Client: The target is an ankyrin repeat protein from Pseudomonadota: MRTDLCLALMTDTDPDWYELRNALYAGDYDRSAALVASRPELIHLMNGIGETVLHFLAVENDQAAVAWLHSRGADVNTKNSFKEPVVFEVAALGYKELFLWLVTAGADPFTEGSDGQGIVDHLLEYDKDEMVDWVRSQVNGL
The starting minibinder is: MIEKLKEIKKNAKNMTHQELIDSGAEILKIAMANPDDEEIREAAKESVKEAKKYTAGGWLLALQKYLQ

In silico complex, binder last:
Amino acid sequence: MRTDLCLALMTDTDPDWYELRNALYAGDYDRSAALVASRPELIHLMNGIGETVLHFLAVENDQAAVAWLHSRGADVNTKNSFKEPVVFEVAALGYKELFLWLVTAGADPFTEGSDGQGIVDHLLEYDKDEMVDWVRSQVNGL
Amino acid sequence: MIEKLKEIKKNAKNMTHQELIDSGAEILKIAMANPDDEEIREAAKESVKEAKKYTAGGWLLALQKYLQ
């Protein structure tokens, strides 16, 4: 835990990871496409806390950028360095439209995160009781 | 050290995801450098508690647990 925390928070991130994120922040899809074409593995690179660019931008609620990255092969089921799936964090942040989009795109709301915890346990740990009720209303079996 | 922790707490509402991650690294550095300083630990706890309102992530929970 403490060793992983130091590694995550204090590890430098590849400059090209930032270049892709910044191009997508700007809505510059021509530049984003050029970056991915020149370095295809870029869509799989992770920052210090284990976020791909898709994961990072999902936490920013940028559905257009997330959809673009997914169309280029980015994985909607990645987990960060703390074993947290993209869809868990999006639910905890209350991004309802992006959550539903992710599930439609193949994100698994029944996956397990840290210590085998499911999405409901994750939401309770962040004091998101209303989101527990909401995800249960949208996904049978939660 | 305390002044930096208070600044992070004060600004957390307006931070981007990257700024919050960077702030987490700063909180961790300060706490690790001052392991027996109760005033620093309490300020760090308050900063993490405030940041948790505006983002979600296991790095926050791990940092919160470290500061207990």

Consultant: All structures and binding outcomes here come from computed models of the interface, not from measurement.

Client: Binder Ile21 rests on target Ile49, and binder Lys29 on target Met10. Does I21M/K29L damage predicted binding?

Consultant: It does, severely. Met21 reaches target Ile49 and Phe56, but Leu29 leaves Met10, and binder Gln18 loses its hydrogen bond to target Arg21. Their shared helix may sit less well.

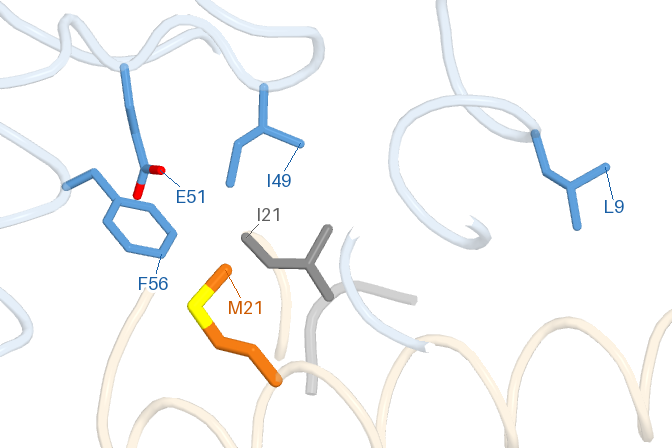
I21M near target Ile49 and Phe56, with the old side chain gray, the new one orange and target residues blue. Here and below, any dashes link polar atoms that lie close in one sampled model; the text goes by what most predictions agree on, which may be fewer bonds.

Client: Binder His17 hydrogen-bonds to target Glu51 and lies against Phe56, Val59 and Glu60; binder Ala56 touches target Leu93 and Tyr126. Summarise the predicted effect of H17F/A56S.

Consultant: Greatly reduced binding, with no reliable placement on the target. Phenylalanine cannot make histidine's side-chain hydrogen bond, a plausible cause.

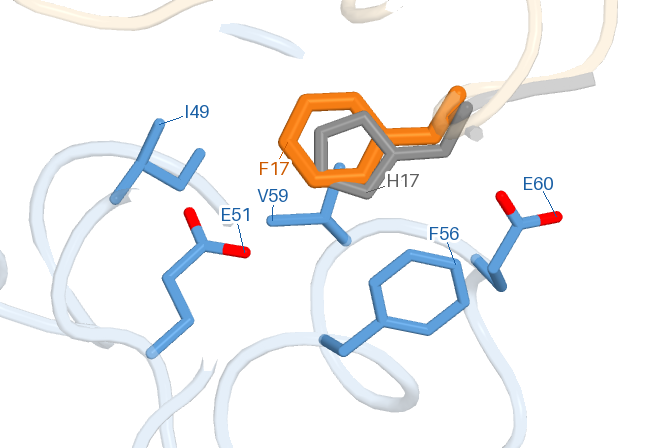
H17F near target Glu51, Phe56 and Glu60.

Client: Binder Lys52 hydrogen-bonds to target Glu125's backbone and leans on Tyr126; binder Gly58's backbone bonds to target Glu84. Does K52P/G58F bind better?

Consultant: No, predicted binding falls. Phe58 finds target Phe82, but both hydrogen bonds go. Proline may also strain its helix.

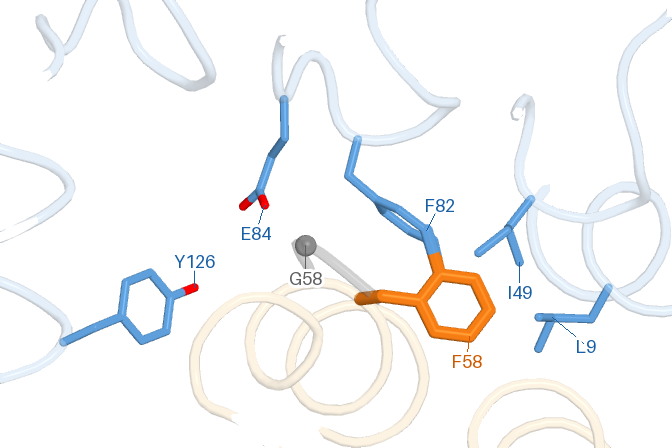
G58F near target Phe82 and Glu84.

Client: Does K29N/K52Q hurt, replacing the binder lysines on target Met10 and on Glu125 and Tyr126?

Consultant: It does; modelled binding suffers. Asn29 still touches Met10 while Gln52 makes no lasting contact, so position 52 is the likelier cause.

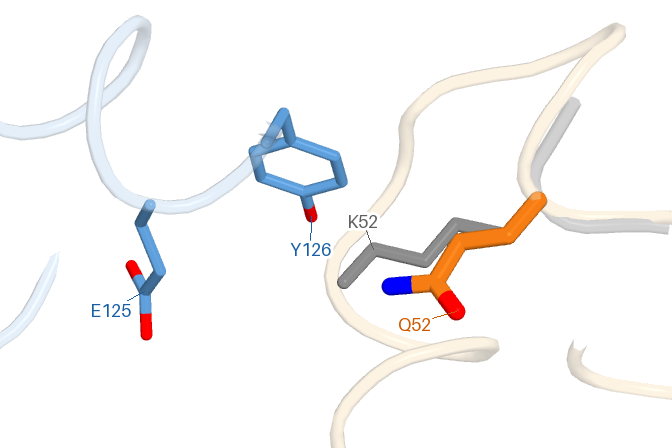
K52Q near target Glu125 and Tyr126.

Client: Binder Met32 touches target Cys6, and binder Ala56 touches target Leu93 and Tyr126. What follows from M32A/A56F?

Consultant: Much weaker predicted binding. Phe56 adds target Glu89 and Ala92, but Ala32 loses Cys6 and binder Ala62 leaves target Met1 and Phe82. The ring may wedge the partners apart.

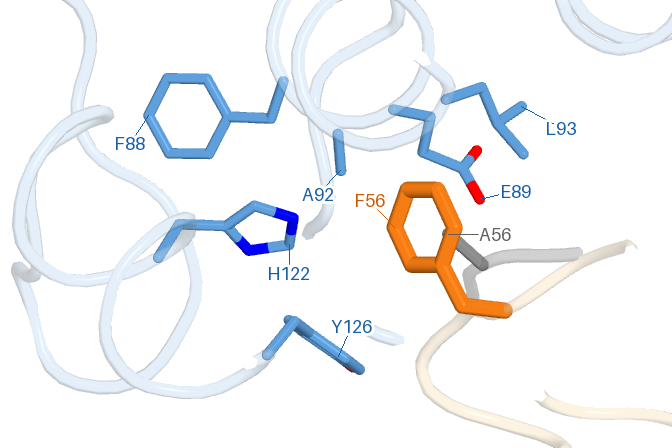
A56F near target Ala92, Leu93 and Tyr126.

Client: Does I21Y/G58R improve on binder Ile21 against target Ile49 and binder Gly58 bonded to target Glu84?

Consultant: No, predicted binding is far worse, and the complex is too uncertain to read. Either larger side chain could crowd the interface.

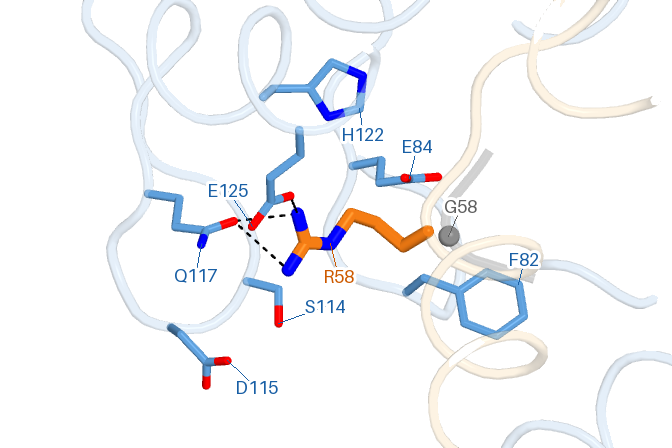
G58R near target Phe82, Glu84 and Asp115.

Client: Binder Lys29 touches target Met10; binder Ala62 touches target Met1, Leu5 and Phe82. Is K29R/A62D harmful?

Consultant: It is; expected binding drops. Both keep their neighbours, but Asp62 puts a charge among hydrophobic side chains, probably at a cost in shedding water.

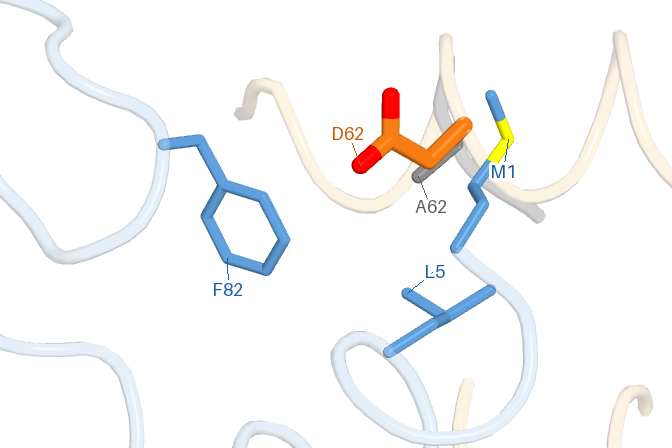
A62D near target Met1, Leu5 and Phe82.

Client: Summarise I21L/A56G, at the binder's contacts with target Ile49 and with Leu93 and Tyr126.

Consultant: Enhanced predicted binding, so this becomes the parent. Leu21 keeps Ile49, and Gly56 trades its packing for a backbone hydrogen bond to target His122. Glycine's flexibility may let the loop settle closer.

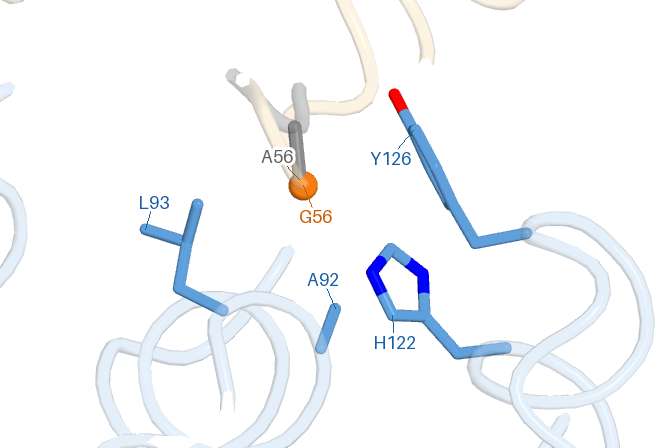
A56G near target Leu93, His122 and Tyr126.

Client: Binder Leu21 and Ala25 cover target Ile49 and Leu9. Does L21A/A25E help?

Consultant: No, predicted binding falls sharply, with no dependable docking. Shrinking one hydrophobic contact and charging the other probably spoils this patch.

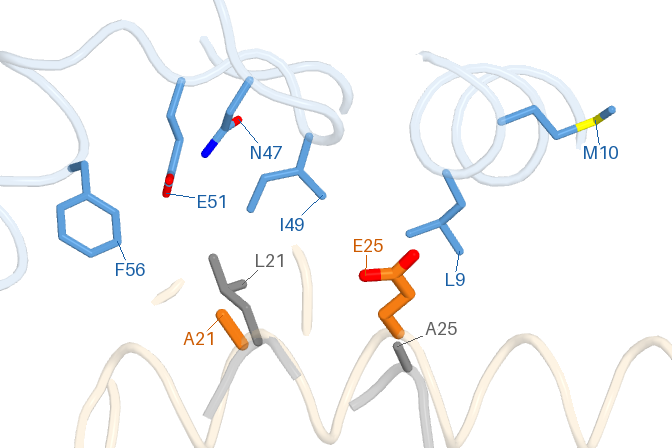
L21A/A25E near target Leu9 and Ile49.

Client: Binder His17 bonds to target Glu51, and binder Gly56 to target His122. Does H17F/G56Y damage binding?

Consultant: It does, badly, in the prediction, and the binder's position is unresolved. Both mutants carrying H17F fare this way, but both also enlarge binder residue 56, so the blame stays uncertain.

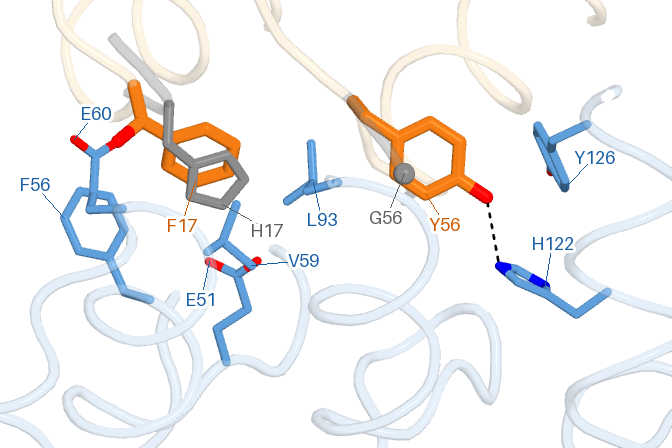
H17F/G56Y near target Glu51, His122 and Tyr126.

Client: Binder Thr16 grazes target Glu60, while binder Lys52 holds target Glu125 and Tyr126. What comes of T16Y/K52T?

Consultant: Greatly reduced predicted binding. Tyr16 stays peripheral, and Thr52 keeps Tyr126 but seems too short to bond to Glu125. Binder contacts with target Leu9 and Met10 also slip.

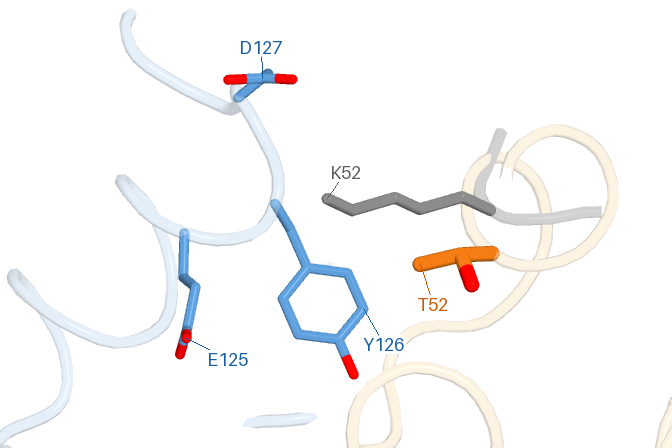
K52T near target Glu125 and Tyr126.

Client: Binder Trp59 sits on target Leu9 and Phe82, and binder Leu60 on target Tyr126. Is W59Y/L60Y better?

Consultant: No, predicted binding stays about the same, and the parent stands. Tyr59 touches target Leu5 and Phe82, while Tyr60 disengages. New backbone bonds to target Tyr126 and Lys128 may offset the lost packing.

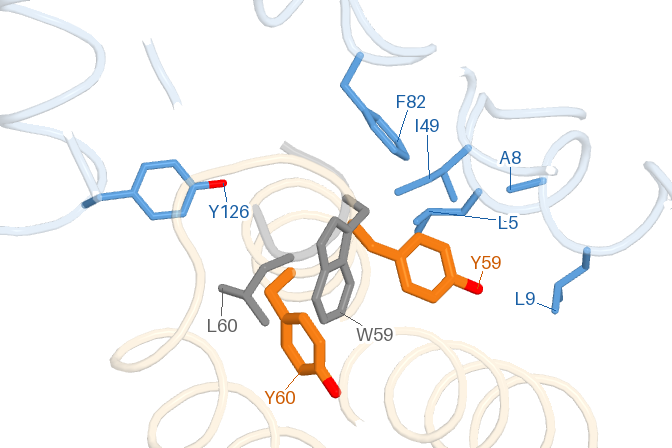
W59Y/L60Y near target Leu5, Phe82 and Tyr126.

Client: Binder Lys52 holds target Glu125 and Tyr126; binder Thr55 skims target Glu89, Leu93 and Tyr126. Does K52Q/T55D hurt?

Consultant: It does; modelled binding suffers heavily. Gln52 loses the hydrogen bond, and Asp55 lies close to Glu89, where like charges probably repel.

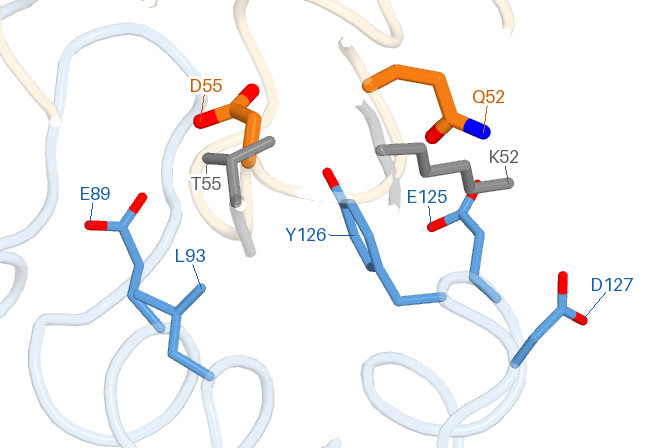
K52Q/T55D near target Glu89, Glu125 and Tyr126.

Client: Binder Gln18 bonds to target Arg21 and touches Phe56; binder Leu61 lies on target Glu125 and Tyr126. Summarise Q18D/L61Y.

Consultant: Much poorer predicted binding, without a trustworthy arrangement. Aspartate may be too short or tyrosine too bulky, but no contacts settle it.

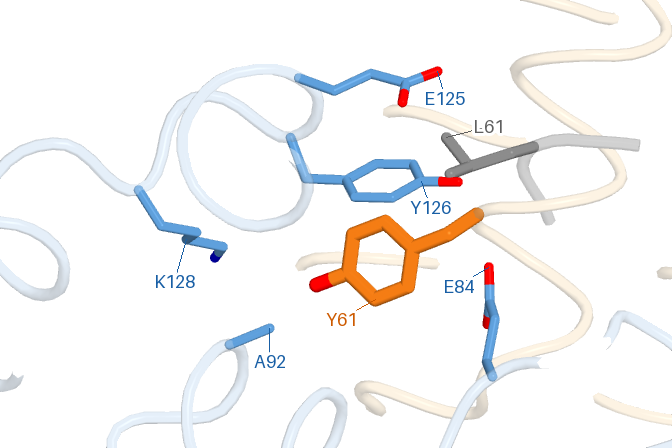
L61Y near target Glu125 and Tyr126.

Client: Does W59M/L60F improve on binder Trp59 against target Leu9 and Phe82, and binder Leu60 against target Tyr126?

Consultant: Yes, predicted binding rises, making this the parent. Met59 keeps both partners, though Phe60 has no stable contact. Binder Lys52 gains a salt bridge to target Glu125, and the backbones of binder Gly57 and Gly58 switch to target Asn80 and Tyr126. Slimmer methionine may let the loop reseat.

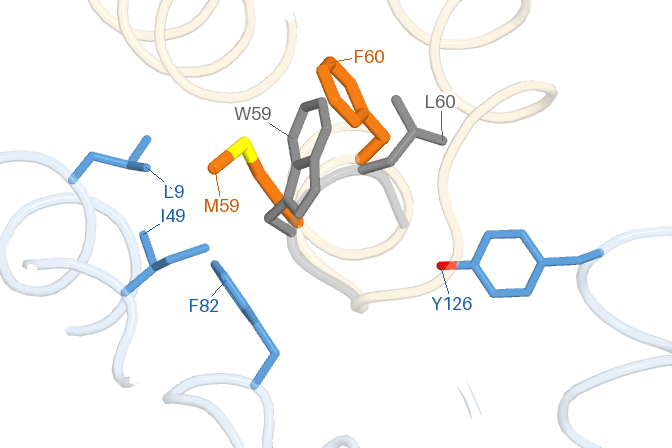
W59M/L60F near target Leu9, Phe82 and Tyr126.

Client: Binder His17 bonds to target Glu51, and binder Lys52 now pairs with target Glu125. Is H17R/K52N damaging?

Consultant: It is; expected binding drops steeply. Arg17 forms a salt bridge with Glu51 but loses the backbone bond to target Glu60, and Asn52 keeps only target Tyr126. The new bridge apparently cannot repay those losses.

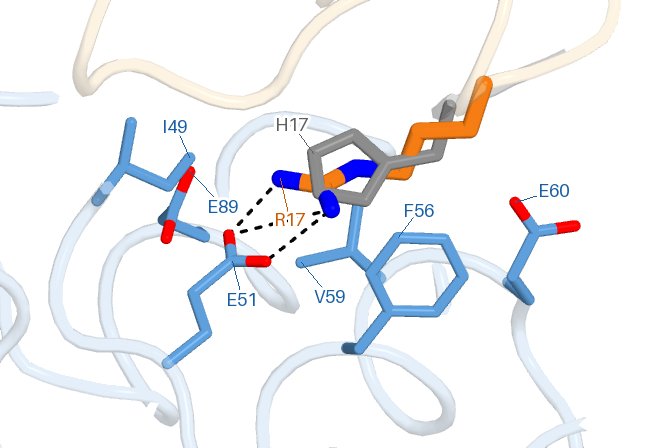
H17R near target Glu51, Phe56 and Glu60.

Client: Binder Leu21 touches target Ile49, and binder Leu61 target Glu125. What is the consequence of L21I/L61K?

Consultant: Stronger predicted binding, and a new parent. The restored Ile21 touches target Ile49 and Phe56. Lys61 hydrogen-bonds to target Ser114 and Gln117 and forms a salt bridge with Asp115. Its amine suits that polar, acidic loop and probably supplies much of the gain.

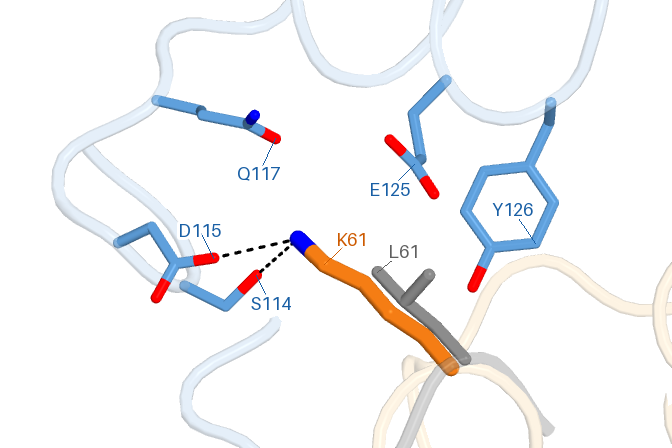
L61K near target Ser114, Asp115 and Gln117.

Client: Binder Thr55 brushes target Leu93 and Tyr126; binder Met59 sits on target Leu9 and Phe82. Does T55V/M59W help?

Consultant: No, modelled binding is worse. Val55 stays marginal. Trp59 spreads over target Leu5, Ala8, Ile49 and Phe82, but binder Gly57 and Gly58 lose their bonds to target Asn80 and Tyr126, again suggesting that tryptophan shifts the loop.

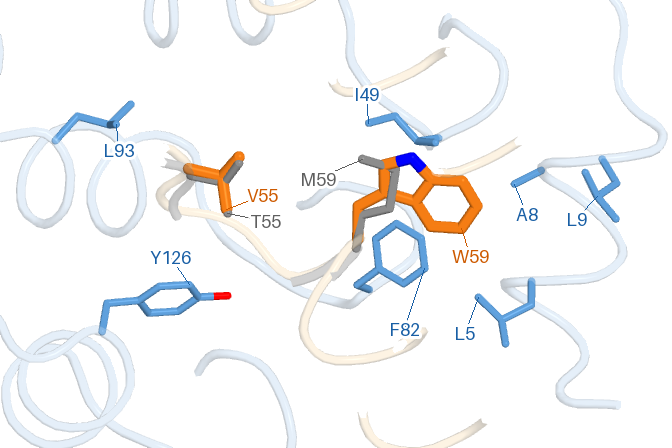
T55V/M59W near target Ile49, Phe82 and Tyr126.

Client: Binder Tyr54 only grazes target Leu93, and binder Met59 touches target Leu9 and Phe82. Does Y54F/M59I hurt?

Consultant: It doesn't; predicted binding is stable, and the parent stays. Contacts are unchanged, so isoleucine appears to fill methionine's role.

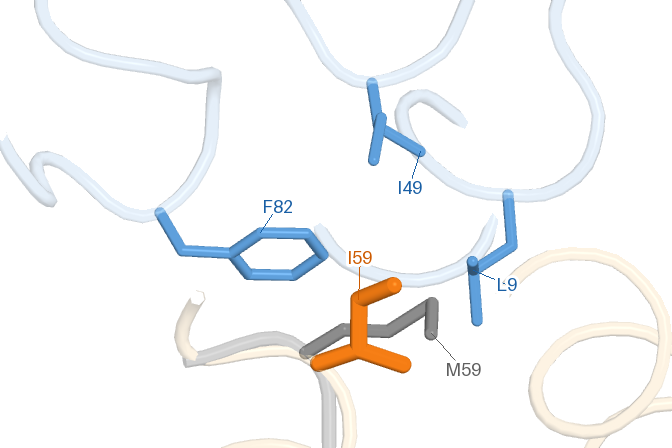
M59I near target Leu9 and Phe82.

Client: Which design is best overall?

Consultant: The one carrying A56G/W59M/L60F/L61K, predicted to bind far better than the start, with a confidently modelled interface: MIEKLKEIKKNAKNMTHQELIDSGAEILKIAMANPDDEEIREAAKESVKEAKKYTGGGMFKALQKYLQ

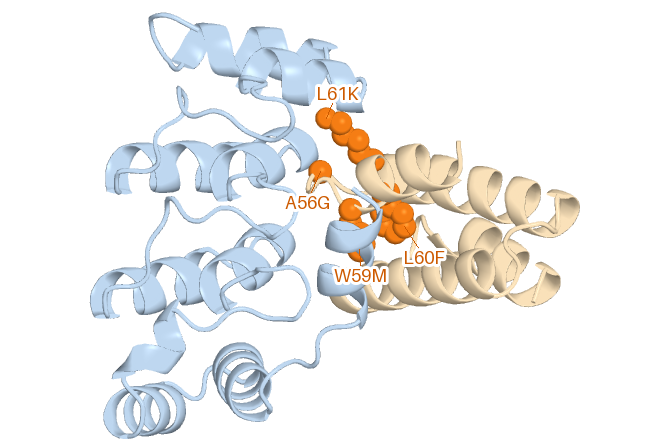
The final complex, with the target pale blue, the binder pale orange and side chains that differ from the start as orange spheres.

Client: What does this target want from a binder?

Consultant: The predictions favor hydrophobic cover for target Leu5, Leu9, Ile49 and Phe82: isoleucine or leucine at binder 21, methionine or isoleucine at 59, alanine at 25 and 62, and leucine at 28 and 63. They favor binder His17 and Gln18 hydrogen-bonding to target Glu51 and Arg21, binder lysines at 52, 61 and 65 facing target Glu125 and Asp115, and glycines at binder 56 to 58, whose backbone bonds to target His122, Asn80, Glu89 and Tyr126.

They disfavor bulk in that glycine loop, acidic residues at binder 25, 55 or 62, and replacing His17 or Lys52. Because the mutations came in pairs, each preference remains an inference.